The starting design was a 120-residue nanobody, modelled against a catabolite gene activator protein from Bacteroidota with its CDR3 loop lying across the target's strands and helices.

Target sequence: MKYDLLLEKISAQVKLSEEEKAFFLSRIQYKKIKRKQLYLQEGDVSRAITFVLSGCLKLYSIDRNGFEHILQFAPPGWWVGDMKSYIYQEPALLNIDAIYDSELAIIPKPELDDIYTRIPAFERFFRILAENAIAAYQQRLINNLSLPAKDRYSTFCELYPTLIMQLPQKMIASYIGVTPEFLSKMLKQQA

Starting nanobody: QLQLQESGPGLVKPSETLSLTCTVSGGPLISPNDFLSWIRQPPGKGLEWIGHIEYDGTTYYNPSLKNRVTISVDTSKNQFSLKLSSVTAADTAVYYCARVEGSWQPRLSRGQGTLVTVSS

Predicted complex (target, then binder):
């Protein structure tokens, strides 16, 4: 079933009746996007939260020099979004596109509000999800301020071991905050 | 709440197999799209990823170690293990087990680490 992964992740924390599952599924949208297709563009308003069923997305900003700075990769089983834009309904500061052909489950903001009303356990689910995300972002901020690039690379390898073997070095460099040339030199010294 | 604890011998003779177990408490061993990892830090060096095992049992190993590494799971004991064969002094390190939970941001839970010394 196309939503099996989403339901498995939810069921790990929240027990749903069959009626509640049917209601939940009635409120979500399915979307396919192609590799390199833009899903959210800076300046647009983010109107939904997004779960990756297959493929992989990246969430990134573009600086004044045109360089990408990747905040998050979202492989299958992960949520992704410009949360400031989503929460406040303001123009997005970030971009989302597909690294691979991807399948998405999309929950529009009004539908999520209806889900909370009908199935209050989802408030606990998303609260825990958000608390864990804040803690992880704090740790990443600390690492960016305190760790040398070599250790930031090692942390990336721990967090995304499958992606390290699949992604171009350019994307990895954009995530850890170094140039591709610096990353290449750094990796040669470790070999 | 979730806790990982490494256990195993702290001293291993050269050419033998290093064997470690990680016990997970405070939650399930693994859920879909999570993975369980072994990492090590040799003295005076950075962290080195050894390998991981995914929920479906698929394993991935560091290519520099791949012929010597086995990672396996025992769900009945809420444990997973590392076996590293044919060890040398170069395998002396602090070994960590870890669990990565995929959600909005990857969340890493790492054990305290256990020193394994390879010496005669």
């Amino acid at each position: 079933m196309k939503y099996d992964l989403l339901l498995e992740k939810i069921s790990a924390q929240v027990k749903l009746s069959e009626e509640e599952k049917a209601f939940f599924l009635s409120r979500i949208q399915y979307k396919k996007i192609k590799r390199k297709q833009l899903y959210l563009q800076e300046g647009d308003v983010s109107r939904a939260i997004t779960f990756v069923l297959s493929g992989c997305l990246k969430l990134y900003s573009i600086d004044r020099n045109g360089f990408e700075h990747i905040l998050q990769f979202a492989p299958p089983g992960w949520w992704v979004g410009d949360m400031k834009s989503y929460i406040y309904q303001e123009p997005a500061l970030l971009n989302i596109d597909a690294i691979y052909d991807s399948e998405l489950a999309i929950i529009p903001k009004p539908e999520l509000d209806d889900i909370y009303t009908r199935i209050p356990a989802f408030e606990r689910f998303f609260r825990i999800l958000a608390e864990n995300a804040i803690a992880a972002y704090q740790q990443r901020l600390i690492n960016n301020l305190s760790l040398p690039a070599k250790d930031r690379y090692s942390t990336f390898c721990e967090l995304y071991p499958t992606l390290i073997m699949q992604l171009p070095q350019k994307m990895i460099a954009s995530y850890i905050g170094v140039t591709p040339e610096f990353l290449s030199k750094m990796l040669k010294q470790q070999a | 709440q979730l806790q990982l604890q490494e256990s195993g011998p702290g001293l291993v003779k050269p050419s033998e197999t290093l064997s470690l177990t990680c016990t997970v408490s405070g939650g399930p061993l693994i859920s879909p799209n999570d993975f369980l990892s072994w990492i090590r830090q040799p003295p005076g060096k950075g962290l080195e990823w050894i390998g991981h095992i995914e929920y479906d049992g698929t394993t991935y190993y560091n290519p520099s170690l791949k012929n010597r590494v086995t990672i396996s799971v025992d769900t009945s004991k809420n444990q997973f293990s590392l076996k590293l064969s044919s060890v040398t002094a170069a395998d002396t390190a602090v070994y960590y087990c870890a669990r990565v939970e995929g959600s909005w941001q990857p969340r890493l839970s790492r054990g305290q680490g256990t020193l394994v010394t390879v010496s005669s």

Residues are numbered sequentially along each chain, not by an antibody scheme. In CDR3, S103 paired its backbone with that of target W79, and W104 lay against target W79, V80, M83, L129 and A133. Binder Q105 hydrogen-bonded to target L71 and Y137, while P106 rested on target W78, L159 and Y160. CDR1 and the framework added contacts around target E158 and P161, including a salt bridge from binder R110 to target E158. All structures and changes in binding described here were computed, not measured in the lab.

The first edit was R to Y at position 107, in CDR3, and one would expect this variant to bind more tightly than the start. The arginine had no stable partner, whereas the tyrosine lay against A135, A136 and Q139 of the target. A ring probably suited this alanine-rich surface better than a flexible, charged chain. This became the working design.

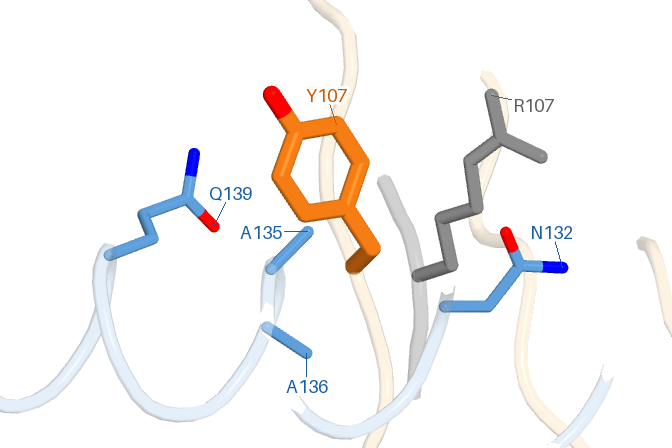
R to Y at position 107, with the old side chain gray, the new one orange, and target N132, A135, A136 and Q139 blue. Here and below, any dashes link polar atoms that lie close in one sampled model; the text counts only contacts that most of the models share.

With F to H at position 35, in CDR1, the predicted affinity fell. Phenylalanine had rested on target P161. Histidine kept that contact, reached target L159 and hydrogen-bonded to the backbone of target E158, and further contacts appeared elsewhere. These gains did not explain the loss, though partly burying a more polar ring may have carried a cost. F35 stayed.

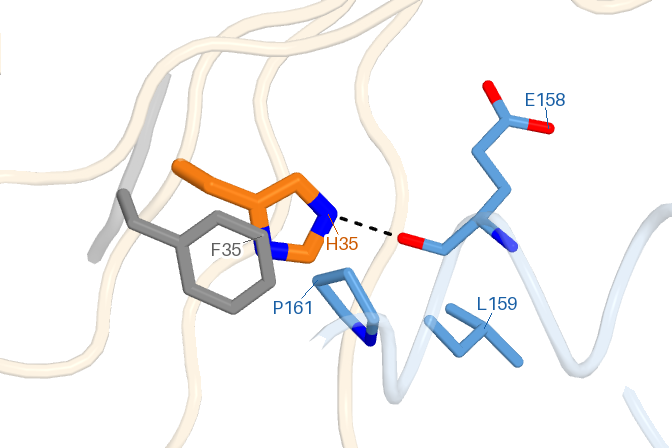
F to H at position 35, beside target E158, L159 and P161.

Following H to F at position 52, in CDR2, the modelled complex was less stable. Histidine had only grazed target P161 and T162, while phenylalanine settled against P161. An unfavorable approach between binder D56 and target E8 also disappeared, so the contacts offered no clear reason for the result. H52 was kept.

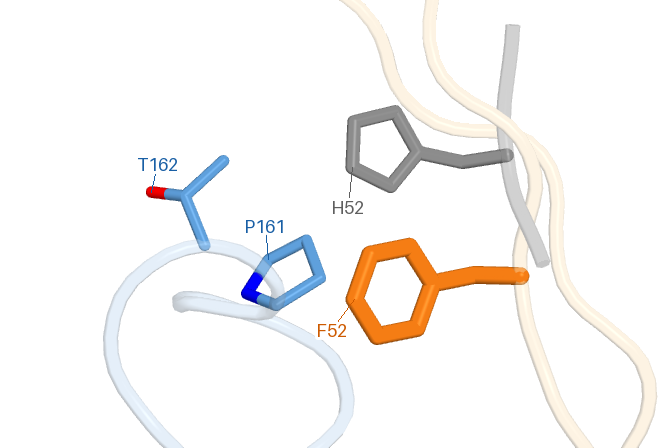
H to F at position 52, beside target P161 and T162.

My read of the prediction for G to M at position 102, in CDR3, was a large loss in affinity. Glycine had brushed target W78, and with methionine the binder could no longer be placed reliably. The loop probably lacked room for a side chain here, or needed a backbone shape that glycine adopts easily. The edit was dropped.

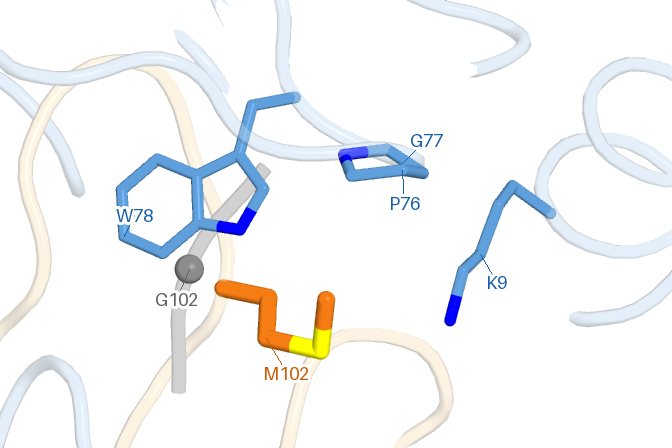
G to M at position 102, near target K9, P76, G77 and W78.

With P to L at position 106 in place, the binder was predicted to bind far worse. This CDR3 proline had nestled against target W78, L159 and Y160, but the leucine variant had no dependable bound structure. Leucine is also hydrophobic, so its greater reach was the likelier problem. Proline remained.

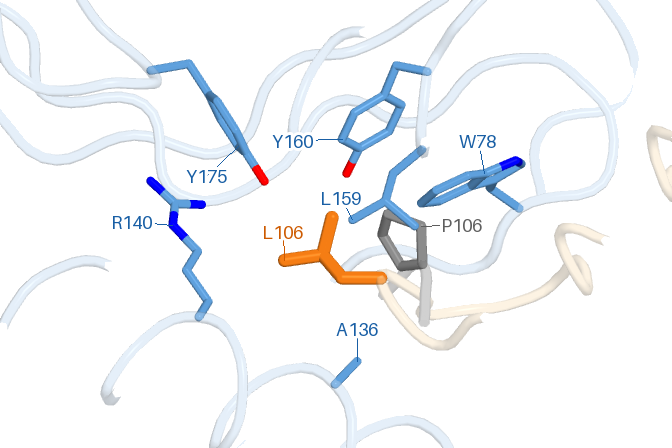
P to L at position 106, with target residues including W78, L159 and Y160.

One would expect the next design, N to G at position 33 in CDR1, to bind more tightly than the working design. Asparagine had made only glancing contact with target K9 and Q13, whereas glycine formed a backbone hydrogen bond to target W78. Binder P32 moved from target A12 to L5 and E8, binder P28 took up A12, and framework L47 and W49 lost their contacts with target S154 and P161. Glycine's flexibility plausibly let the loop settle into a better position. The edit joined Y107 in the working design.

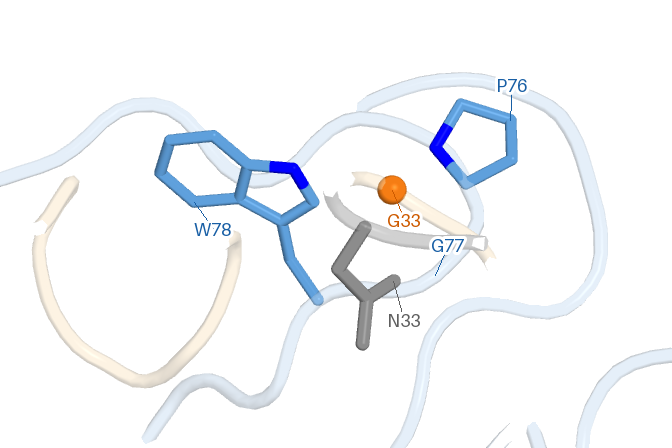
N to G at position 33, with the old binder laid onto the new pose, near target P76, G77 and W78.

With E to Y at position 101, in CDR3, the computed affinity fell sharply. Glutamate had hydrogen-bonded to target N132, and tyrosine found no lasting partner. The backbone pairing of binder S103 with target W79 also vanished, suggesting that the bulky ring disturbed the loop. New contacts with target P161 and M165 did not compensate, and E101 was retained.

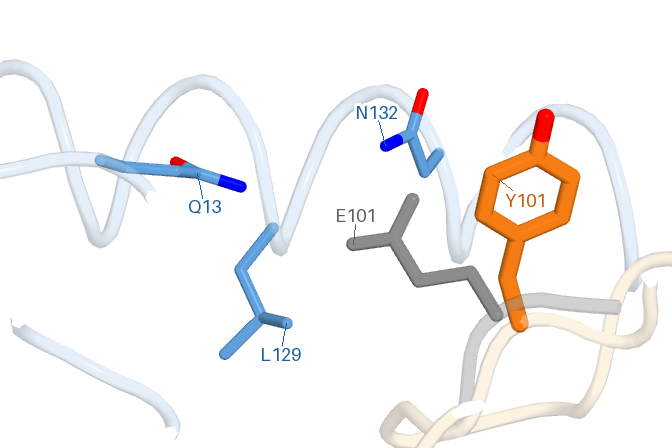
E to Y at position 101, near target Q13, L129 and N132.

Following S to V at position 103, the predicted complex was far less stable. Serine had used its backbone to hydrogen-bond with target Q72 and W79, and valine left no trustworthy placement of the binder. Valine branches right beside the backbone, which may have crowded this close pairing. The edit was discarded.

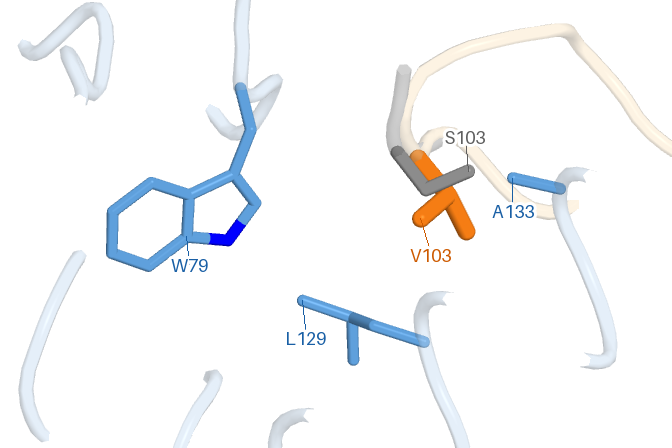
S to V at position 103, beside target W79, L129 and A133.

For L to Y at position 108, in CDR3, I read the prediction as a large loss in affinity. Leucine had leaned on target E158. Tyrosine touched both E158 and L159, while binder P28 lost its contact with target A12. Those modest changes did not account for so large a drop. Leucine stayed.

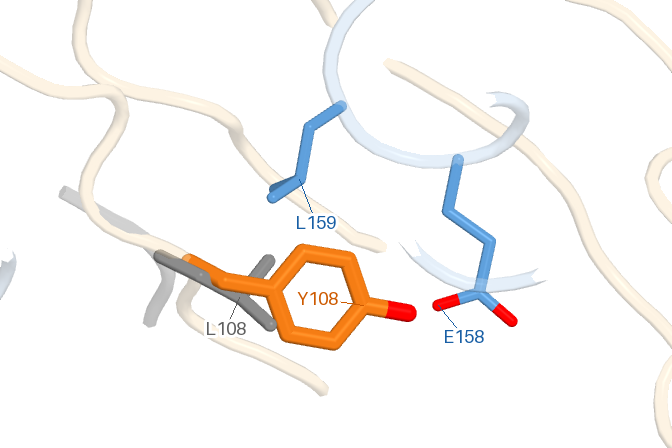
L to Y at position 108, beside target E158 and L159.

With P to I at position 106 in place, modelled binding was far worse. Proline's fit against target W78, L159 and Y160 gave way to an uncertain arrangement of the two proteins. As with leucine, a larger side chain probably overfilled the site, and proline was again kept.

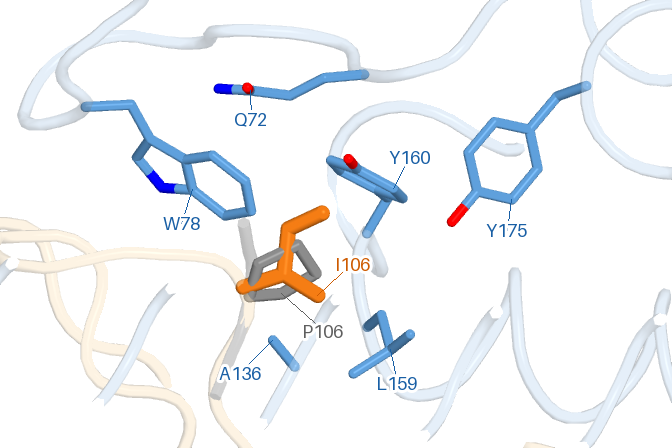
P to I at position 106, with target residues including Q72, W78, L159 and Y160.

One would expect the design with P to A at position 106 to bind about as tightly as the working design. Alanine touched the same target residues, W78, L159 and Y160, while binder Q105 traded a hydrogen bond with target Y137 for one with Y160. This suggested that compactness mattered more here than proline's rigid ring. The working design was unchanged.

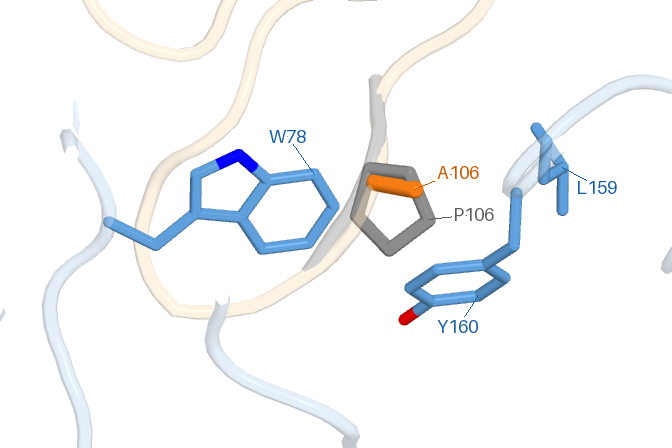
P to A at position 106, beside target W78, L159 and Y160.

With S to D at position 103, the predicted affinity stayed about where it was. Aspartate preserved the backbone pairing with target W79, touched target L129 and formed a salt bridge with target K9. However, the bond from this position to target Q72 went, and binder D34 lost its own bridge to K9. Gains and losses may have cancelled, and the edit was not adopted.

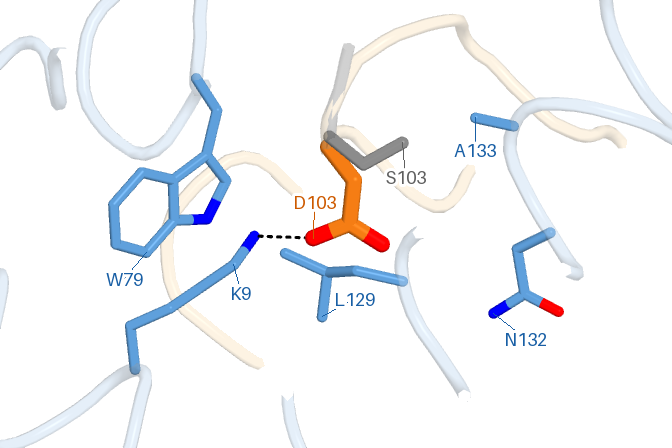
S to D at position 103, near target K9, W79, L129, N132 and A133.

Following Y to I at position 107, the modelled complex was about equally stable. By this stage the tyrosine rested on target N132, and isoleucine did likewise. Covering this part of the helix apparently did not require an aromatic ring. Tyrosine was carried forward.

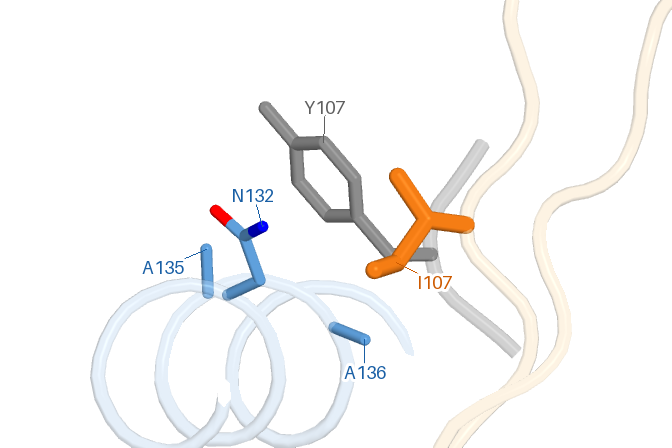
Y to I at position 107, beside target N132, A135 and A136.

My read on Q to L at position 105 was a large loss in predicted affinity. Glutamine had hydrogen-bonded to the backbone of target L71 and to target Y137. Leucine fitted against target Q72, A136 and Y137, but its side chain could form neither bond, and binder S103 also lost its bond to Q72. Nonpolar contact seemed a poor substitute for a well-placed amide, so Q105 remained.

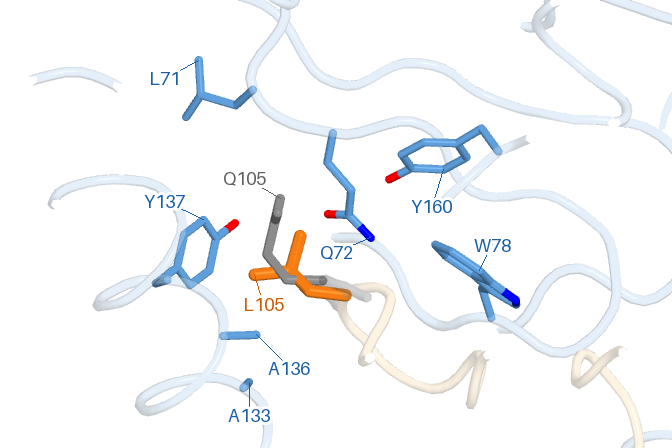
Q to L at position 105, with target residues including L71, Q72, A136 and Y137.

With G to D at position 102 in place, the binder was expected to bind far worse. The glycine backbone by now hydrogen-bonded to target K9, yet a negative charge near that lysine yielded no reliable complex. Since methionine had fared similarly, the constraint was probably one of space or backbone shape. Glycine stayed.

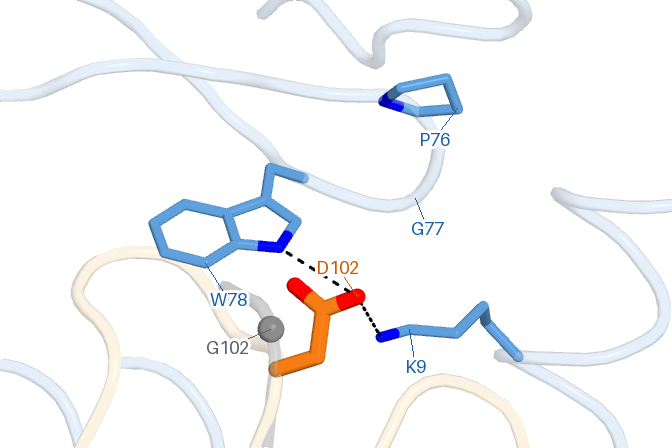
G to D at position 102, near target K9, P76, G77 and W78.

One would expect the design with S to G at position 103 to bind more tightly than the working design. Glycine made the same backbone hydrogen bonds to target Q72 and W79 as serine, so no new contact explained the gain. It may have allowed that pairing with less strain, in a spot that tolerated serine and aspartate but not valine. This edit was kept.

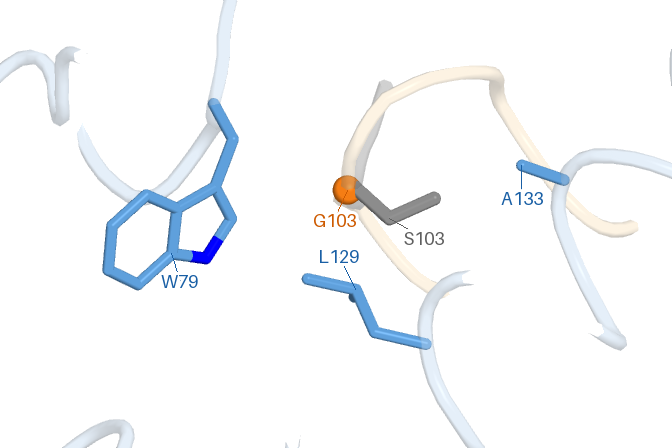
S to G at position 103, beside target W79, L129 and A133.

With Y to F at position 107, the computed affinity was essentially unchanged. Both rings lay against target N132 and A135, which suggested that the tyrosine hydroxyl contributed little. The working design kept Y107.

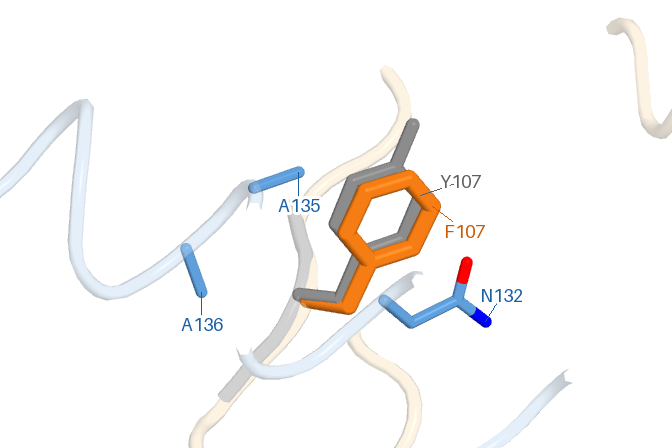
Y to F at position 107, beside target N132, A135 and A136.

The best design overall combined R to Y at position 107, N to G at position 33 and S to G at position 103. It was predicted to bind far better than the start, with a confidently modelled interface.

Final nanobody: QLQLQESGPGLVKPSETLSLTCTVSGGPLISPGDFLSWIRQPPGKGLEWIGHIEYDGTTYYNPSLKNRVTISVDTSKNQFSLKLSSVTAADTAVYYCARVEGGWQPYLSRGQGTLVTVSS

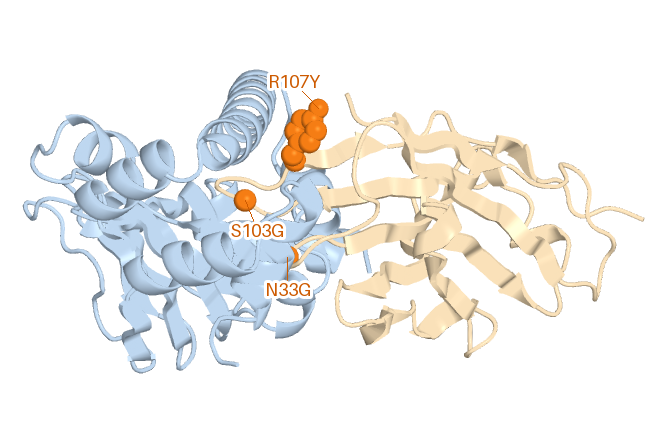
The whole final complex, with the target pale blue, the binder pale orange and the side chains that differ from the start as orange spheres.

For this target, the predictions favored a CDR3 whose backbone could lie close against target W79. That meant glycine at binder positions 102 and 103, and a compact proline or alanine at 106 against target W78, L159 and Y160. Between them, binder W104, which was never edited, covered the hydrophobic patch around target V80, M83 and L129. Hydrogen-bonding side chains were preferred at binder 101 and 105, with glutamate reaching target N132 and glutamine reaching target L71 and Y137. At binder 107, tyrosine, phenylalanine and isoleucine served about equally against the helix.

Around that core, the predictions favored glycine at binder position 33 and retaining binder F35, H52 and L108 along the target stretch from E158 to T162. They argued against adding a side chain at 102, valine at 103, leucine at 105, larger aliphatic residues at 106, arginine at 107 and tyrosine at 101 or 108. Extra contacts alone were a poor guide, and close fit with room for the backbone appeared to matter more.